# Designing a nanobody against a Salibacterium DUF2513 protein

The target is a DUF2513 domain-containing protein from Salibacterium.

Target sequence: MNRELTRELLLLVDAVADGLLSFDLTEVTQIYLPDEDSATIDVHIDRIAESGLLQMKHDRVVGLSSAGREFLS

Starting nanobody, numbered sequentially along its chain: QVQLVESGGGLVQPGGSLRLSCAASGFTSSILIMAWFRQAPGKEREGVSWLLSGPGSTTYVDSVKDRFTISRHNANNTVYLQMNMLKPEDTAIYYCAALAVTRRGGRRVPRWYWGQGTQVTVSS

Structure prediction before any mutation:
Amino acid sequence: MNRELTRELLLLVDAVADGLLSFDLTEVTQIYLPDEDSATIDVHIDRIAESGLLQMKHDRVVGLSSAGREFLS
Amino acid sequence: QVQLVESGGGLVQPGGSLRLSCAASGFTSSILIMAWFRQAPGKEREGVSWLLSGPGSTTYVDSVKDRFTISRHNANNTVYLQMNMLKPEDTAIYYCAALAVTRRGGRRVPRWYWGQGTQVTVSS
């Protein structure tokens, strides 16, 4: 679950960031995985961010970090 | 086959208004984000405004905030961009885009789909 979910969310980030300058990953994830509990989504996104897999500006995601891109490869 | 068709562009005087429309068809799965982008001559394409499905939250680039409004009409899968107080620097080709989920080998794959663009010219 955690590894597969992480990979799925990083693929989502990569796709969204290809088009948008910045976005709220929680909001986008809730639409993408509507059956997932929102508290579970929040904890997992926090873990991804704490692991340095995301490029952030303030509280918005702007893309994948180099570590996040390596995770996908 | 997925299609996004823009309409409503044209020539308008400074201070005028235009309403762009984007009709989406052929999507077999959920659209996550509907967005408007623009590209002025000699510049890179930039995001103007986008709307998340579900909660319906909207975002705008600072240069158009309080002048442009993105909206969606539930009945016909159409997204609009109401552009008020238009300025010459708003002159560009405006593109509709959608981020939607497709399936590839049983996997969810989010992908952007693009319209052909509609010209907006703000000039005397």
């Amino acid at each position: 679950m955690n590894r597969e979910l992480t990979r799925e969310l990083l693929l989502l980030v990569d796709a969204v960031a290809d088009g948008l300058l910045s976005f709220d990953l929680t909001e986008v994830t809730q639409i993408y995985l509507p059956d997932e509990d929102s508290a579970t989504i929040d904890v997992h996104i926090d873990r991804i961010a704490e692991s340095g897999l995301l490029q952030m500006k303030h509280d918005r995601v702007v893309g994948l970090s180099s570590a996040g891109r390596e995770f996908l490869s | 086959q997925v299609q996004l068709v823009e309409s409503g562009g044209g020539l308008v005087q400074p201070g005028g208004s235009l309403r762009l429309s984007c009709a989406a068809s052929g999507f077999t799965s959920s659209i996550l984000i509907m967005a408007w982008f623009r590209q002025a001559p000699g510049k890179e394409r930039e995001g103007v405004s986008w709307l998340l499905s579900g909660p319906g939250s909207t975002t705008y680039v600072d240069s158009v905030k309080d002048r442009f409004t993105i909206s969606r009409h539930n009945a016909n899968n159409t997204v609009y961009l109401q552009m008020n107080m238009l300025k010459p620097e708003d002159t560009a080709i405006y593109y509709c885009a959608a981020l939607a989920v497709t399936r590839r080998g049983g996997r969810r794959v989010p992908r952007w789909y693009w319209g052909q663009g509609t010209q907006v010219t703000v000039s005397s």

All structures here are computed models, and all binding outcomes are predicted from them rather than measured.

## CDR3 and CDR1 against the target's helices

The first variant is S53Y+R108I. Binder S53 grazes target I31, while R108, in CDR3, forms a salt bridge with target E8 and lies against target Y32 and L33. After these mutations, the binder is predicted to bind more loosely. I108 meets target E8, L11, L12 and Y32, but Y53 adds little. The new nonpolar contacts may not repay the lost charge pair. The starting design remains the template, the best design so far, on which each variant is built.

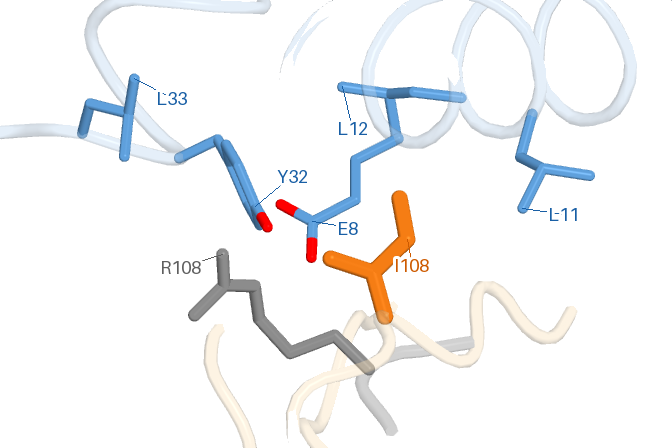
R108I beside target E8, L11, L12, Y32 and L33, with the old side chain gray, the new one orange and target residues blue. Dashes in these pictures mark polar contacts in a single prediction; the description keeps to bonds found in a majority of the models.

Consider L32Y+W112F. Binder L32, in CDR1, touches target I31 and Y32; binder W112 covers target G19 and L20 and hydrogen-bonds to the backbone of A15. Relative to the template, predicted affinity is lowered. The binder shifts, its new tyrosine keeping the same partners and F112 settling on target V16. Phenylalanine lacks tryptophan's ring NH, so a lost backbone anchor may contribute.

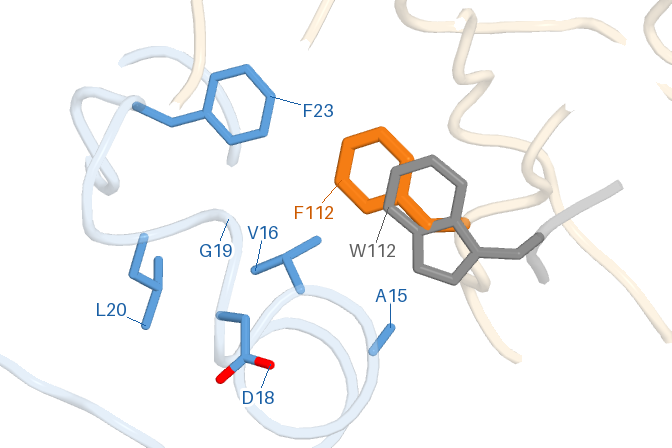
W112F beside target A15, V16, G19 and L20.

L32Q+P110M changes the same leucine along with binder P110, which rests on target L12 and A15. This variant's computed affinity is far lower than the template's. No reliable bound arrangement emerges, so its contacts are unknown. A polar amide may suit the nonpolar patch at target I31 poorly, and losing proline may loosen CDR3.

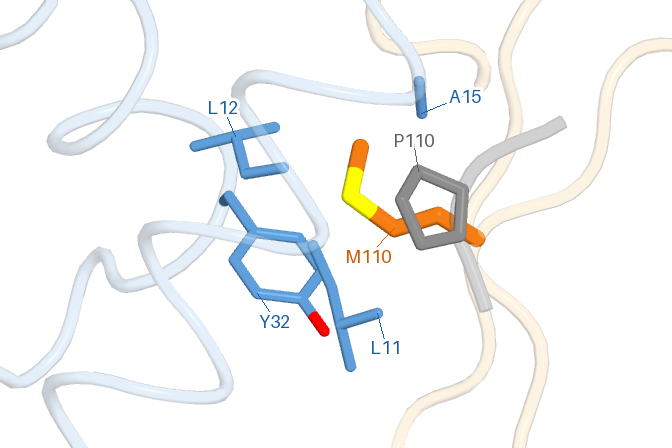
P110M beside target L11, L12, A15 and Y32.

L32I+R108V replaces two binder residues that lean on target Y32, the arginine also pairing with target E8. For binding, the combination is predicted to be harmful. I32 keeps leucine's partners, and V108 touches target Y32 and makes a backbone hydrogen bond to it. The missing salt bridge and shorter reach at 108 are plausible costs.

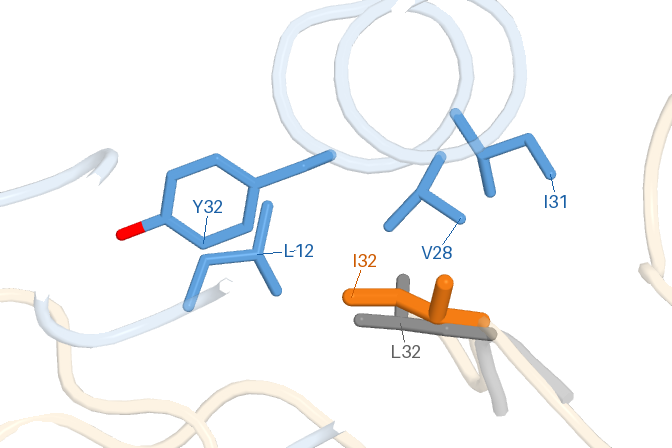
L32I beside target L12, V28, I31 and Y32.

L32I+V109W repeats the mutation beside target I31 and Y32 and changes binder V109, which has no lasting contact. With this pair, the binder's modelled hold on the target tightens. W109 and P110 both reach target L11, and R107 settles against target R7, although L99 slips off target V16. Since I32 keeps the same partners, burial of L11 is a likely explanation, but neither mutation is tested alone. Both enter the template.

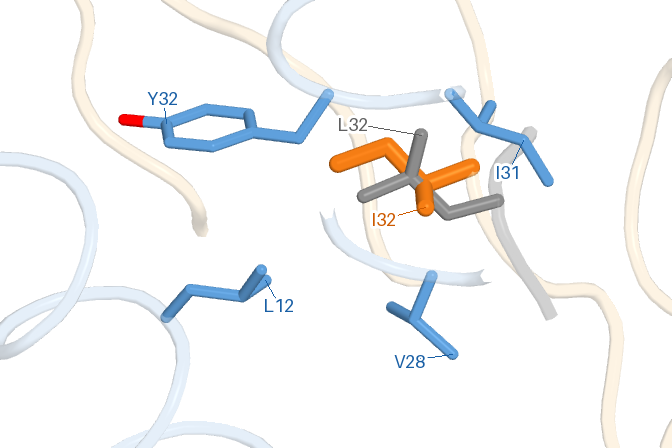
L32I among target L12, V28, I31 and Y32.

## CDR2 near target E27 and CDR3 near target A15

In L52A+W112R, binder L52 starts against target E27, V28 and I31, and W112 against target A15 and L20. After these mutations, the binder is expected to bind more loosely. R112 hydrogen-bonds to the backbone of target A15 and D18 and forms a salt bridge with D18, while A52 hardly reaches the target. The added polar bonds apparently cannot offset lost packing at both sites.

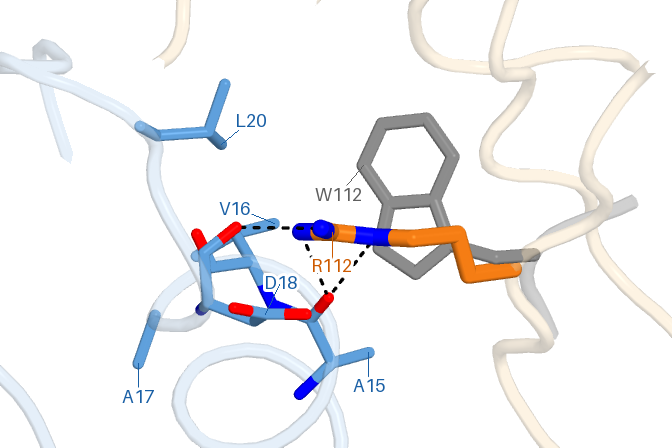
W112R beside target A15, D18 and L20.

Consider W50F+L99I. Binder W50 now lies on target S22, and L99 only brushes target L12, A15 and V16. Predicted affinity is lowered relative to the template. F50 meets target L21 and I99 meets target V16, but W112 leaves target L20 and R108 loses a backbone hydrogen bond to target Y32. Even conservative swaps seem able to unsettle contacts elsewhere.

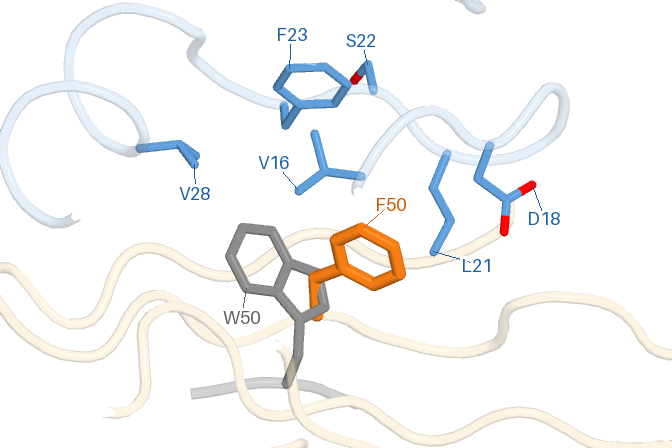
W50F beside target L21, S22 and F23.

R107M+P110G alters two CDR3 residues. R107 pairs with target E4 while lying against the like-charged target R7, and P110 nestles among target L11, L12, A15 and Y32. The variant's modelled affinity is far lower, and the binder cannot be placed with confidence. Glycine removes proline's packing surface and rigidity, and methionine removes a charge; either could matter.

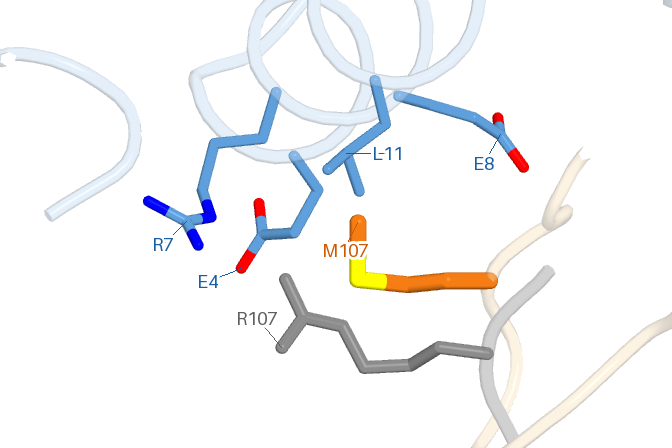
R107M beside target E4, R7, E8 and L11.

L52T+S53T changes neighbours in CDR2, where L52 touches target E27, V28 and I31 and S53 skims I31. For binding, the pair is predicted to be beneficial. T52 stays against target E27 and I31 and adds a hydrogen bond to E27, while binder I33 takes over target V28. T53 remains peripheral. Threonine plausibly suits this mixed surface by offering a hydroxyl to the carboxylate while retaining some nonpolar bulk. Both mutations join the template.

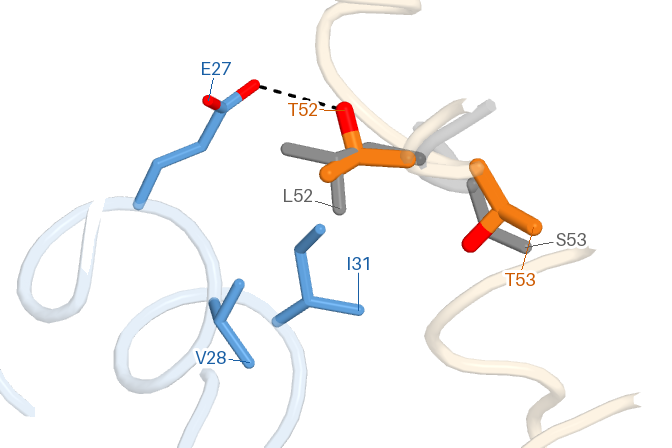
L52T+S53T beside target E27, V28 and I31.

W50T+W112M replaces two binder tryptophans that lie on target L20 and hydrogen-bond to the target backbone, W50 at S22 and W112 at A15. With these mutations, the predicted hold loosens. T50 and M112 make only glancing contact, and R108 loses backbone hydrogen bonds to target R7 and Y32. Probably neither replacement can match an indole, which combines a broad face with a well-placed donor.

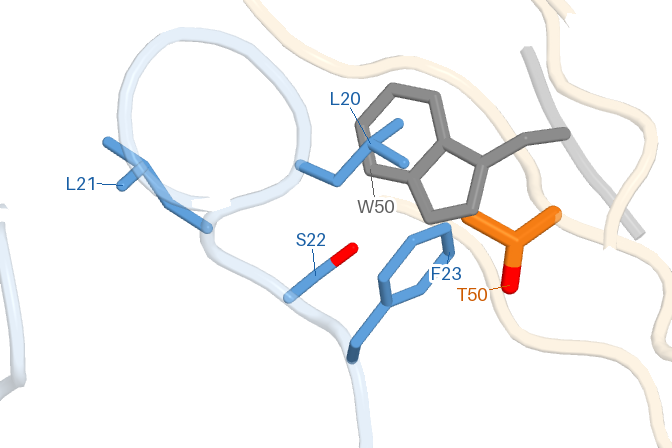
W50T beside target L20, L21, S22 and F23.

T52L+P110I changes the binder threonine bonded to target E27 and the proline set among target L11, L12, A15 and Y32. After these mutations, the binder is predicted to bind far more loosely. L52 reclaims target V28 from binder I33 but cannot hydrogen-bond through its side chain, and I110 misses target L11. The bonds from W50 to target S22 and from R107 to target E4 also vanish, suggesting a disturbance across both loops.

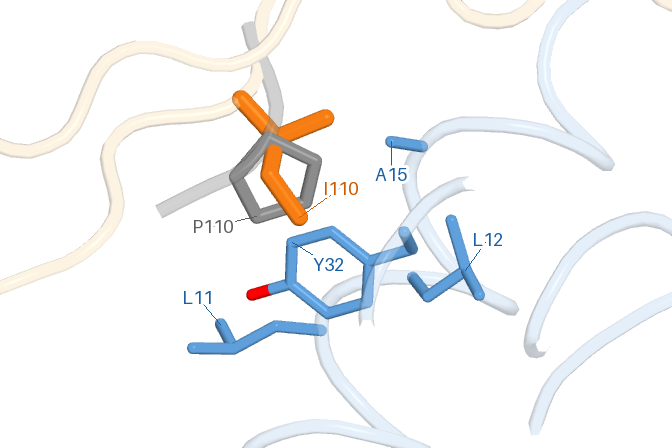
P110I beside target L11, L12, A15 and Y32.

## The target's first helix and the patch around its I31

Consider G54K+R107P. Binder G54 grazes target I31, and R107 contacts target E4 and R7. Relative to the template, computed affinity is sharply lowered. K54 lies on target I31 while binder P55 loses that contact, and P107 finds no stable partner. R108 also loses its backbone hydrogen bond to target R7. Removing a glycine and adding a proline both restrict the backbone, which may distort these loops.

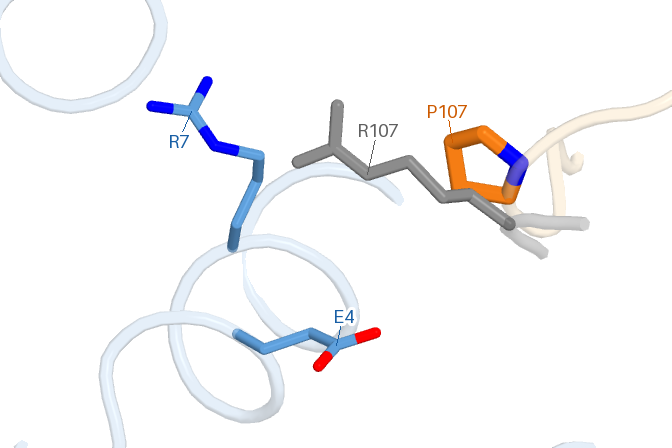
R107P beside target E4 and R7.

I32Y+R107S replaces that arginine again, together with binder I32, which sits on target I31 and Y32. The variant's predicted affinity is much lower than the template's. The new tyrosine keeps both partners, but S107 makes no lasting contact, and R108 lets go of target R7, Y32 and L33. Arginine at 107 may help seat this stretch of CDR3, though the bulkier residue at 32 could also displace it.

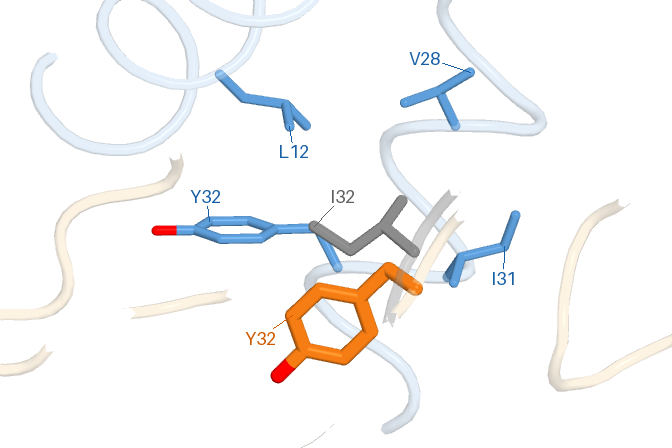
Binder I32Y beside target L12, V28, I31 and Y32.

In L99F+R103Y, binder L99 scarcely reaches target L12, A15 and V16, and R103 has no regular partner. For binding, the pair is predicted to be beneficial, and both mutations are carried forward. F99 presses against all three helix residues, while Y103 remains free. Binder I32 gains target V28, and new hydrogen bonds join T59 to target R60 and W112 to the backbone of target V16. R107 loses its salt bridge to target E4, so that bond appears dispensable. The larger ring may fill a gap, but an indirect effect of Y103 cannot be excluded.

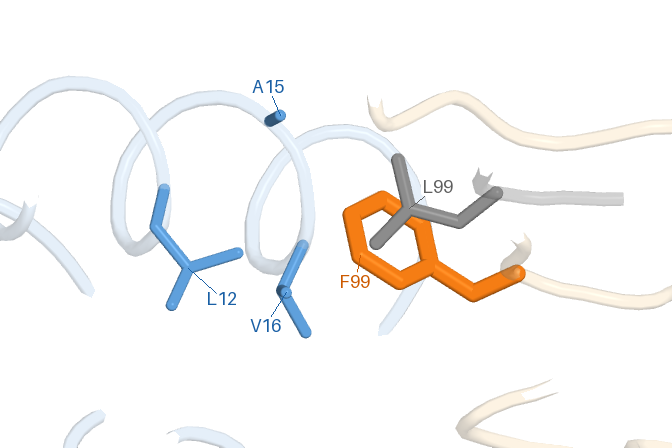
L99F beside target L12, A15 and V16.

I32T+G54F acts where binder I32 touches target V28, I31 and Y32 and G54 skims target I31. With these mutations, the modelled hold loosens greatly. There is no trustworthy complex to inspect. Threonine may be too polar for this hydrophobic patch, or phenylalanine too large for the CDR2 turn.

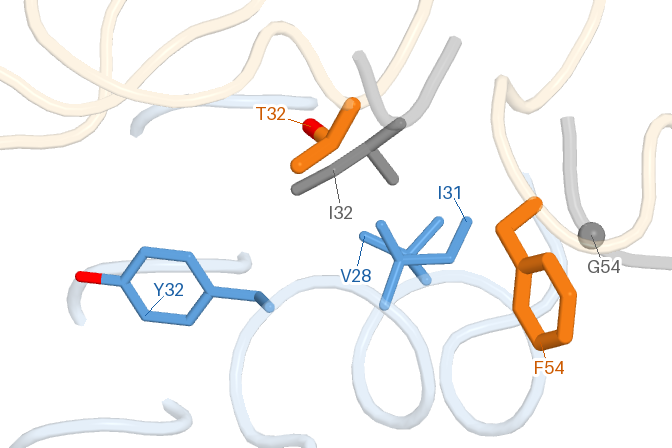
I32T+G54F beside target V28, I31 and Y32.

I32V+G54I changes the same two binder residues flanking target I31. After these mutations, the binder is expected to bind more loosely. V32 keeps target V28 and I31 but loses Y32, and I54 rests on target I31. That extra contact may come at the price of straining a turn built around glycine; the shorter valine's share is uncertain.

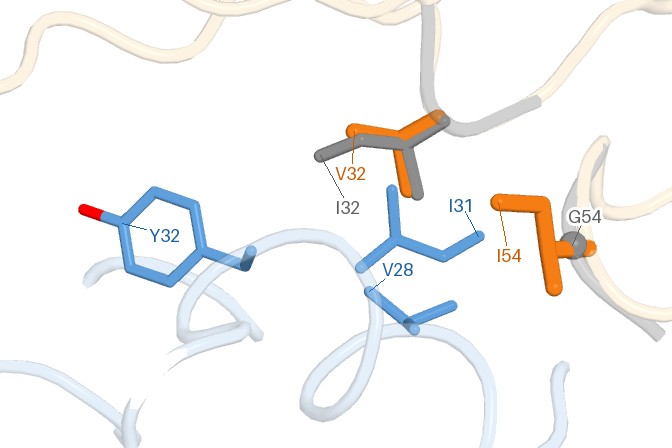
I32V+G54I beside target V28, I31 and Y32.

## Target R60 and the nonpolar helix faces

Consider T59D+P110M. Binder T59 hydrogen-bonds to target R60, and P110 now touches target L12 and Y32. Predicted affinity is lowered relative to the template. Yet D59 forms a salt bridge with target R60, and M110 reaches target L11, L12, A15 and Y32. The contacts do not explain the loss. Stripping water from aspartate or freeing the loop from proline's constraint may carry a cost.

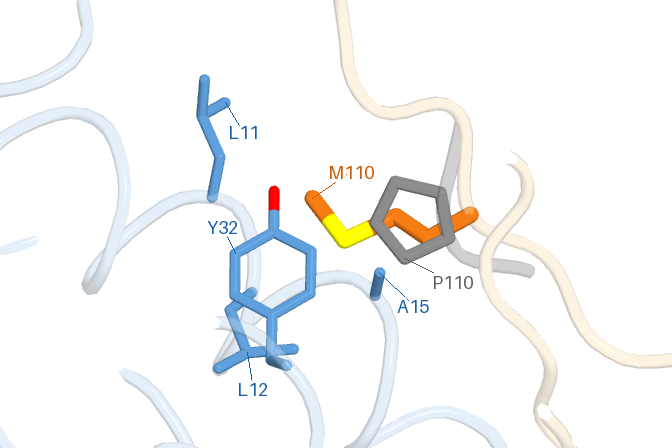
P110M among target L11, L12, A15 and Y32.

S30I+G54T replaces two small binder residues that only brush target I31. The variant's computed affinity is about the same as the template's, and the template is kept. I30 and T54 both settle on target I31, so further packing around this residue seems to bring little net benefit.

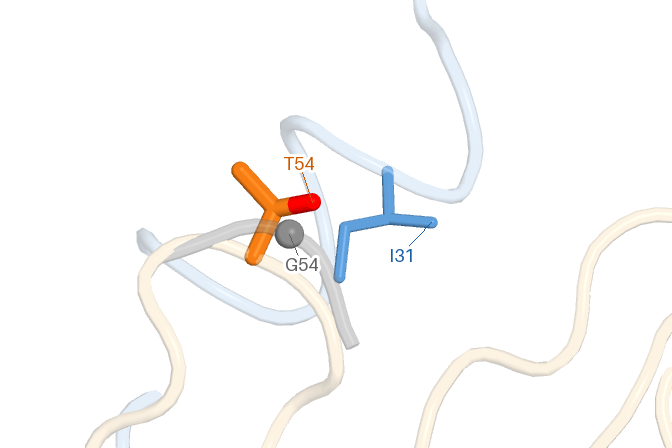
G54T beside target I31.

I32V+F99L trims binder I32, on target V28, I31 and Y32, and F99, on target L12, A15 and V16. For binding, the pair is predicted to be roughly inconsequential, and the template stands. V32 loses target V28, L99 makes only faint contact, and the hydrogen bonds to target R60 and V16 disappear. Meanwhile, binder I33 gains target V16, T52 regains target I31 and R107 pairs again with target E4. These gains may compensate, and they caution against crediting F99 alone for the earlier improvement.

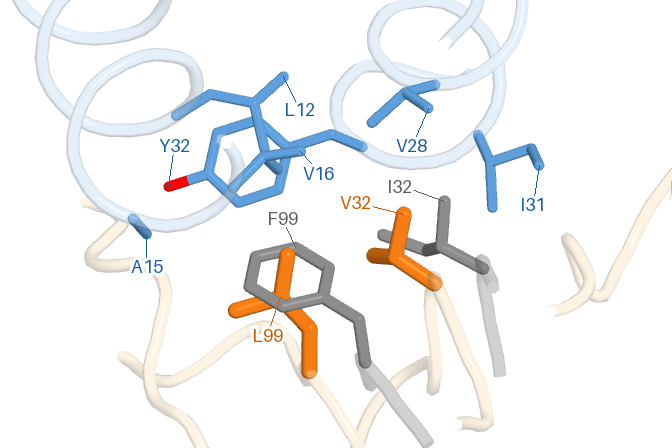
I32V+F99L beside target L12, A15, V16, V28, I31 and Y32.

## The whole interface

The best design carries L32I+L52T+S53T+L99F+R103Y+V109W. Its interface is modelled with confidence, and it is predicted to bind far better than the starting nanobody.

Final sequence: QVQLVESGGGLVQPGGSLRLSCAASGFTSSIIIMAWFRQAPGKEREGVSWLTTGPGSTTYVDSVKDRFTISRHNANNTVYLQMNMLKPEDTAIYYCAAFAVTYRGGRRWPRWYWGQGTQVTVSS

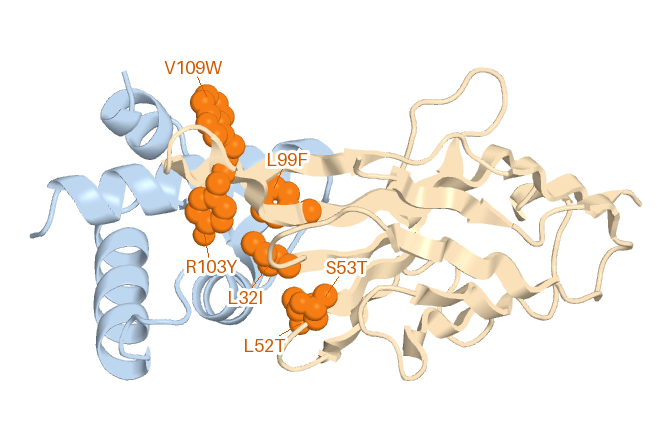
The final complex, with the target pale blue, the binder pale orange and side chains that differ from the start as orange spheres.

The predictions favor nonpolar cover for the target's helices. Binder position 32 suits an aliphatic side chain such as isoleucine against target V28, I31 and Y32, supported by binder I33 and V101. Proline suits position 110, against target L12 and Y32. Phenylalanine at 99 covers target L12, A15 and V16, although leucine can serve. W109 accompanies an improvement, but its contact with target L11 is not among those of the final interface.

Around these contacts, the predictions favor well-placed hydrogen bonds. Tryptophans at binder 50 and 112 cover target L20 while bonding to the target backbone. Small hydroxyl side chains at 52 and 57 engage target E27, and threonine at 59 engages target R60. Arginines are preferred at 107 and 108, though their salt bridges do not persist.

The predictions argue against replacing binder W50, W112, R107, R108 or P110, putting tyrosine or a polar residue at 32, or placing a bulky side chain at 54, where threonine is tolerated. Because mutations come in pairs, these preferences are inferences. An added salt bridge or nonpolar contact does not reliably raise predicted affinity when existing packing or loop shape is given up alongside it.